The target was the E3 ubiquitin-protein ligase DZIP3 from Pectinidae.

Target sequence: MASKYLPSRETTYFARLSKLVVDVFCDILREVLKAKVPPPGLTAILQSQRVQLSNNLENRQRHVLYPAGGVFVGTLKDLDFTLLYRLVRHIQGINIPPHQNGWGKTPDTADRSLSANIDRLRIQRNEAYGHLPTASLSDSDFHSRWSLIRQSVLEIERDALTGDTYVTAVYGLLTVSMDPEAQKKYIEKLEKQHKVDLEVRGQCFTKCLTIIDLVCEYLSKS

Starting minibinder sequence: MSAEEELLSILREFVKNKKYKLEIEPEEDDVVFRLSSDDDVREVRIAAEDVEDVVERILKRVKKAQ

Co-folded model of the target and the binder:
Amino acid sequence: MASKYLPSRETTYFARLSKLVVDVFCDILREVLKAKVPPPGLTAILQSQRVQLSNNLENRQRHVLYPAGGVFVGTLKDLDFTLLYRLVRHIQGINIPPHQNGWGKTPDTADRSLSANIDRLRIQRNEAYGHLPTASLSDSDFHSRWSLIRQSVLEIERDALTGDTYVTAVYGLLTVSMDPEAQKKYIEKLEKQHKVDLEVRGQCFTKCLTIIDLVCEYLSKS
Amino acid sequence: MSAEEELLSILREFVKNKKYKLEIEPEEDDVVFRLSSDDDVREVRIAAEDVEDVVERILKRVKKAQ
């Protein structure tokens, strides 16, 4: 088992994946959201859809979008991957139809839709979290994951964006050299992101319990 | 049977038959719904990222049937 404090090919591979998840995935989602909801209209859409968006957000996320119950005053750079994903998924009229299996599910391999590829990025992020304990990837696992990510990014850029900025970034990360301090930095950023995601999941679980109580209440009336 | 249908079935049985208890356990990647009695156990696992949507759809369905 490779030590995250001793550099190796395997820890370098994981550091590259970590940087890709932490930096590039968020940027891609920001640009997709900007392309679908240009910034001059973002505040208006967030306000007009406040009730239904709030129902799909955690308390912290609501405070980011609606500080003190008011209007969004930040920028898309203030939003993390999970909040960006929820906005892309839940804004009505955004013109990103759910893939065949639906948002949040593993897409069928043949489904190449925009929403399927966004979910593939989410899945790759979650799988990267699973490697945090060892902080390493084998050569074959890294290149397999890189190939899947490259294809998803290419298709997202083709379908929703212009140019090749992000696919170029993915190619650059294939061979990027990282000193041990840079490797540690990106792995720690991924760990921090994972911790925030676990906190959000805890809040979603509490909401799930409330909904289950309501379901049971309705079922008992029949 | 889908996880949504299976969960709804478990919830109906829980409400219908008082011998059962319902436990809802968060795990790292899943939420586990366990319906149990002295001699019977049924379990449904739903990905943690999906569970809110699943239970909201179930709520909409049971409200509509009212």

Every structure and every effect on binding described here was a computational prediction rather than a measurement.

The first round combined V15E, E49Q and E52D, which the model said weakened the interface. In the binder's first helix, E15 kept valine's contacts with target C216 and L219 but lost S220. In its second helix, Q49 gave up a salt bridge to target R122 and a hydrogen bond to N126 to lie against N55, N56 and L57, while the shorter D52 no longer formed a salt bridge with target K207. The whole binder also shifted, so no single substitution could be blamed. The starting design remained the parent sequence.

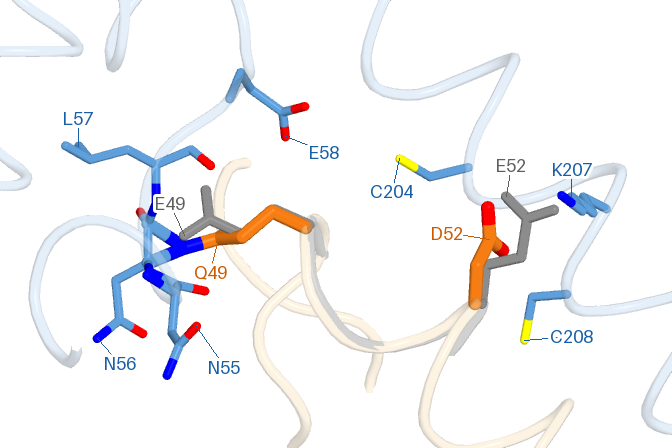
E49Q and E52D near target N55, N56, L57 and K207, with the old binder laid onto the new pose, old side chains in gray, new ones in orange and target residues in blue. These views use one predicted model apiece and draw its polar contacts as dashes; the text counts only contacts that most of the models share.

Swapping in E25V, F33M and K63I was predicted to leave an equally good binder. On the binder's strands, E25 had only grazed target F205 and V25 made no lasting contact, while M33 kept target I212 but lost C208. Binder L11 also lost I212. I63 rested on target Y218 as the lysine had, suggesting that this contact did not need a charge. None of these substitutions was kept.

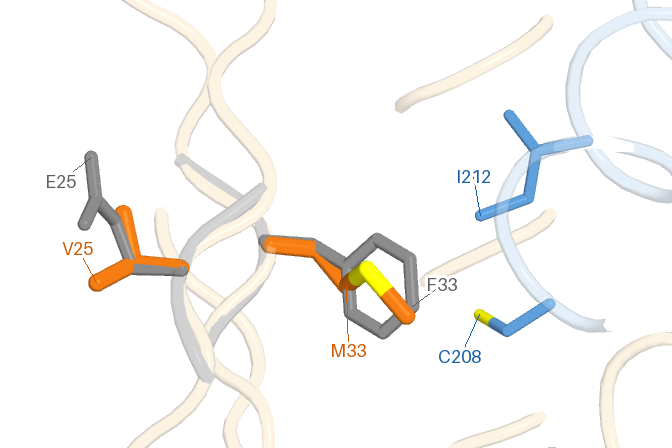
F33M and E25V, with target C208 and I212.

With E49M alone, the modelled complex stayed about as stable as before. The methionine exchanged the glutamate's polar bonds to target R122 and N126 for packing against Y85 and R89, and binder E56 lost its salt bridge to target K207. The new packing may have roughly offset the lost polar interactions. The parent sequence was unchanged.

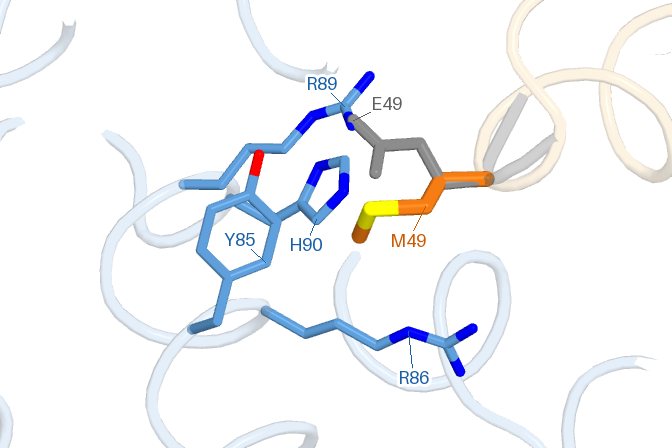
E49M beside target Y85, R86, R89 and H90.

The next round tested E52V, which according to the model strengthened the interface. The glutamate, on the second helix, had formed a salt bridge with target K207 but had also lain near the like charge of target E58. Valine still packed against K207 and added target C204. Relief of repulsion and added nonpolar contact probably outweighed the lost salt bridge, whereas the earlier aspartate had lost the bridge while keeping the charge. E52V entered the parent sequence.

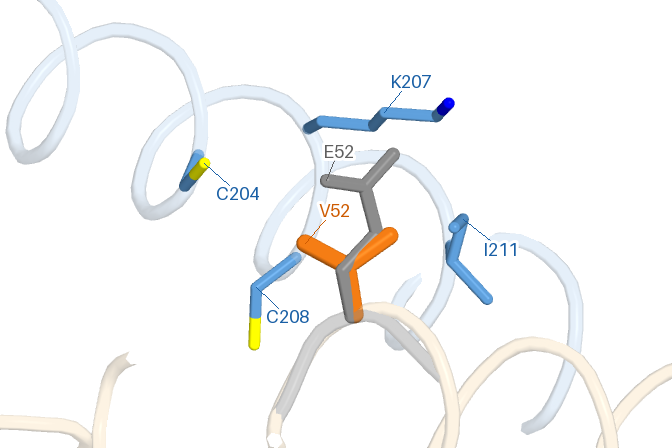
E52V among target C204, K207, C208 and I211.

Introducing A48M gave a binder that was expected to be stronger. Alanine, near the beginning of the second helix, had made no consistent contact with the target, whereas methionine reached target R201. An arginine offers a hydrocarbon stretch below its charged tip, and a long, flexible side chain plausibly made use of surface that alanine could not reach. A48M was carried forward with E52V.

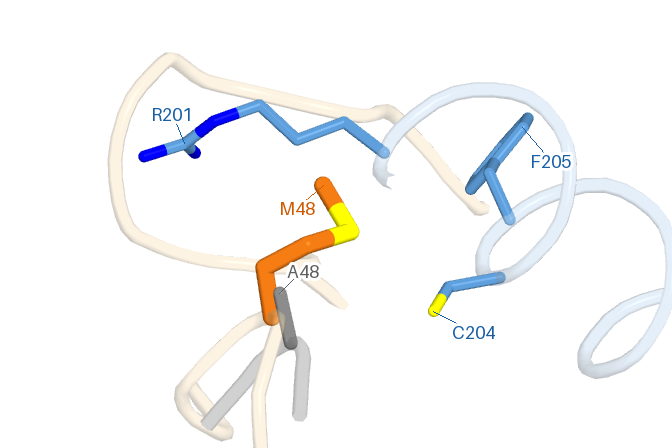
A48M with target R201, C204 and F205.

After P26Q, A47P and E56L, the computed complex held together much as before. Q26, on the first strand, stayed against target F205, and P47, on the third, only brushed the target. L56 gave up the salt bridge to target K207 but kept its packing on I211, and binder M48 gained target C204. The bridge appeared dispensable in this combination, but the set was not adopted.

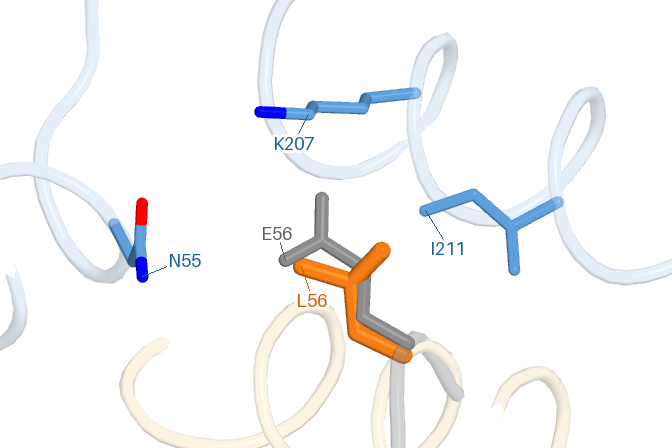
E56L near target N55, K207 and I211.

A47P was then tried by itself, and the model indicated that it left the interface intact. Alanine had skimmed target R89, and proline came only marginally into contact with target K105. Neither side chain engaged the target closely, which probably explained the indifference. The parent sequence kept its alanine.

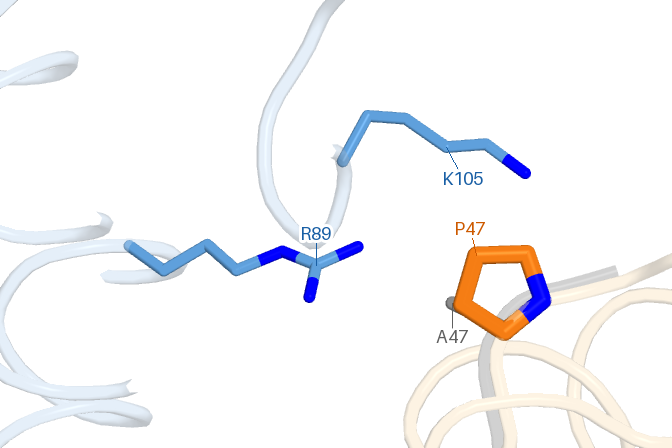
A47P with target R89 and K105.

Swapping in V55S left predicted binding about the same. Binder V55, in the middle of the second helix, had packed against target C208, I211 and I212, while the smaller, polar serine retained only I211. Such a loss of hydrophobic packing would ordinarily carry a cost, and the contacts did not explain why none appeared. Valine was retained.

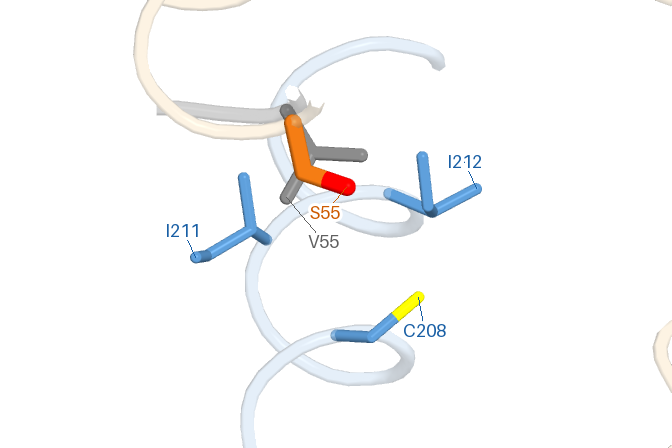
V55S facing target C208, I211 and I212.

Owing to L11P, the predicted complex weakened greatly. Binder L11 had packed from the first helix against target I212 and V215, and with proline there the binder could no longer be placed reliably on the target. Proline lacks the backbone amide hydrogen that a helix needs, so damage to the first helix was a likely cause, in addition to the loss of leucine's packing. The substitution was discarded.

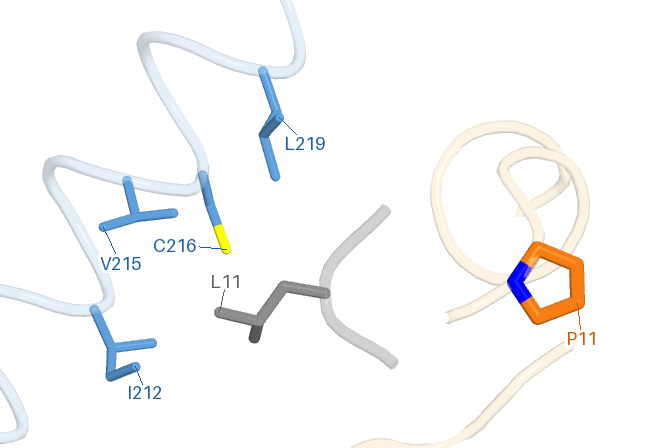
L11P, with the variant laid onto the earlier design's pose beside target I212, V215, C216 and L219.

The following round introduced E49K, which the model said weakened the interface. In the current parent sequence, E49 lay against target Y85 and R86 and formed salt bridges with R86 and R89, rather than with R122 as at the start. Lysine found no stable partner, presumably because the arginines repelled it. Binder E28 moved onto this patch, but the salt bridges from binder D29 to target R122 and from binder D50 to target R89 disappeared, as did the packing of M48 on target R201. The lysine was not kept.

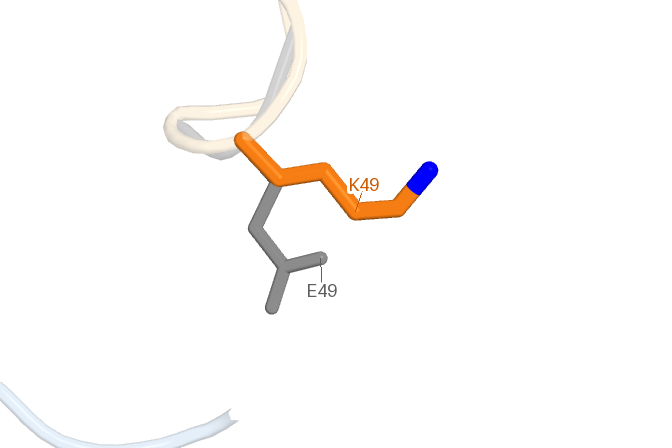
E49K, with the old binder laid onto the new pose and no target residue near enough to be drawn.

Substituting D53Q was predicted to give a binder of similar strength. The aspartate, on the second helix, had only lightly touched target N55 and N56, and glutamine packed against N55. Meanwhile, binder E49 lost its salt bridge to target R86. These changes may have cancelled, or both may have been minor, and the parent sequence stood.

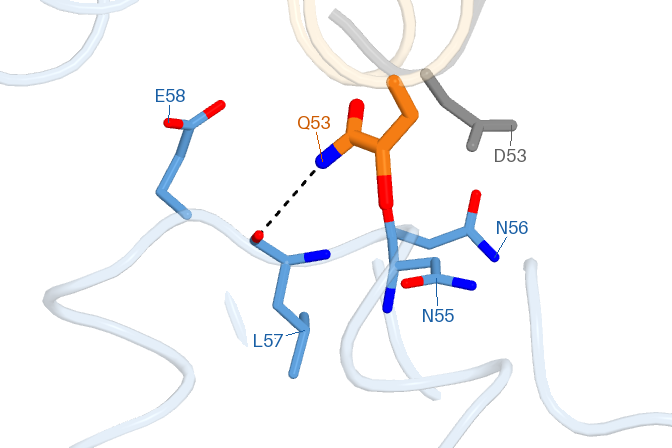
D53Q beside target N55, N56, L57 and E58.

With D53W, I58V and Q66F together, the modelled complex remained about as strong as before. Tryptophan lay against target N56, binder V58 preserved isoleucine's contact with target V215, and the terminal F66 packed on target Y218 and K221 but lost glutamine's hydrogen bond to the Y218 backbone. Binder L8 also reached target L219. The added aromatic bulk brought no evident net benefit in this combination, and all three were set aside.

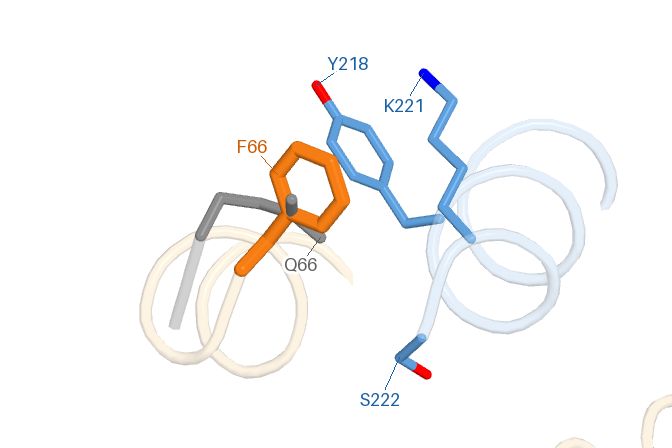
Q66F with target Y218, K221 and S222.

For E28L, the model reported an interface of essentially unchanged strength. This loop residue formed a backbone hydrogen bond with target R201 both as glutamate and as leucine. A bond made through the main chain can survive a change of side chain, which probably accounted for the tolerance. The leucine was not carried forward.

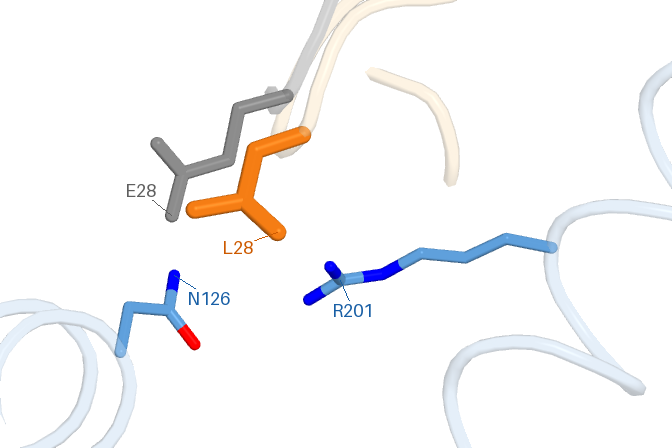
E28L near target N126 and R201.

Swapping in E28G, E49M and E56L produced a binder predicted to be stronger. G28 lost the backbone hydrogen bond and only grazed target R201. M49 traded the glutamate's salt bridges for packing against target Y85, R86 and R89 and a backbone hydrogen bond to R86. Binder L56 lost the bridge to target K207 but packed on target N55 as well as I211. In addition, M48 extended onto target C204 and F205, although L11 lost target V215.

Broader nonpolar packing along the second helix, perhaps eased by a more flexible loop, was a plausible explanation. No single substitution could be credited, however: E49M had been neutral in the starting design, E56L had been part of a neutral set, and E28G had not been tried alone. All three joined the parent sequence.

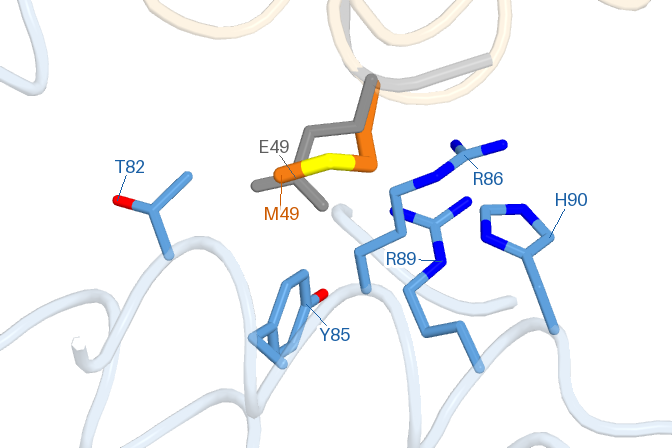
E49M among target T82, Y85, R86, R89 and H90.

Following R12Q, V55S and K63I, the computed complex was about as stable as that of the parent sequence. Q12, on the first helix, kept arginine's contact with target L219, and I63 again rested on target Y218. Binder S55 once more retained I211 while losing target C208 and I212. Elsewhere, L11 regained target V215 and binder D53 lost a hydrogen bond to target N56. The result echoed the earlier tolerance at binder positions 55 and 63, and the set was not kept.

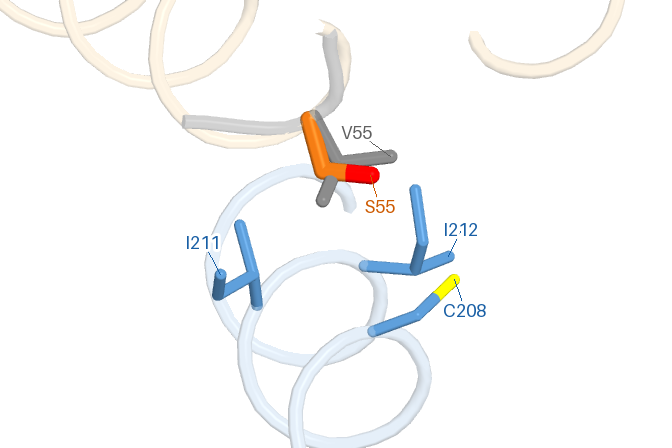
V55S with target C208, I211 and I212.

The best design overall therefore carried E28G, A48M, E49M, E52V and E56L. It was predicted to bind far better than the starting design, and its interface was modelled with confidence.

Final sequence: MSAEEELLSILREFVKNKKYKLEIEPEGDDVVFRLSSDDDVREVRIAMMDVVDVVLRILKRVKKAQ

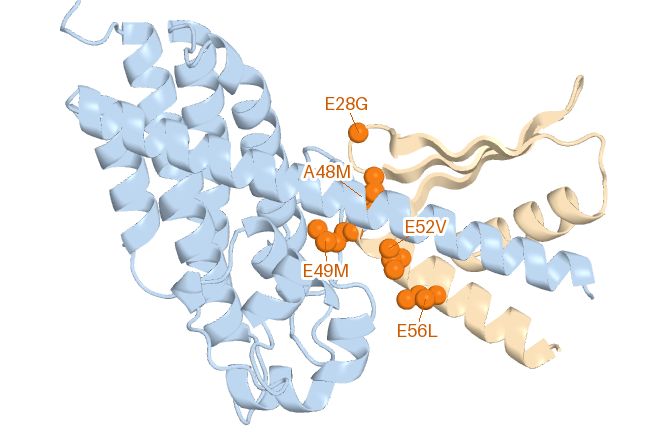
The whole final complex, with the target in pale blue, the binder in pale orange and the side chains that differ from the start as orange spheres.

Taken together, the predictions favored a binder that covered the target helix from R201 to S220 with largely nonpolar side chains. Binder L11, F14 and V15 on the first helix, I24, P26, V31 and F33 on the strands, and V51, V55, I58, L59 and V62 on the second helix supplied that surface, although many were never varied. The two gains traceable to single substitutions came from a long hydrophobic residue at binder position 48, reaching target R201, and a small nonpolar one at position 52, against target C204 and K207. Methionine at 49 and leucine at 56 were favored in combination with glycine at 28. Around this core, the binder's acidic D29, D30 and D50 paired with the target's basic R122, R201, K105 and R89.

The predictions disfavored proline at binder position 11, within the first helix, and a positive charge at position 49, where glutamate or methionine better suited target R86 and R89. They also suggested avoiding an acid at position 52, near target E58. The substitutions tried at binder positions 12, 25, 26, 33, 47, 53, 55, 58, 63 and 66 were tolerated, often in combination, but offered no predicted gain.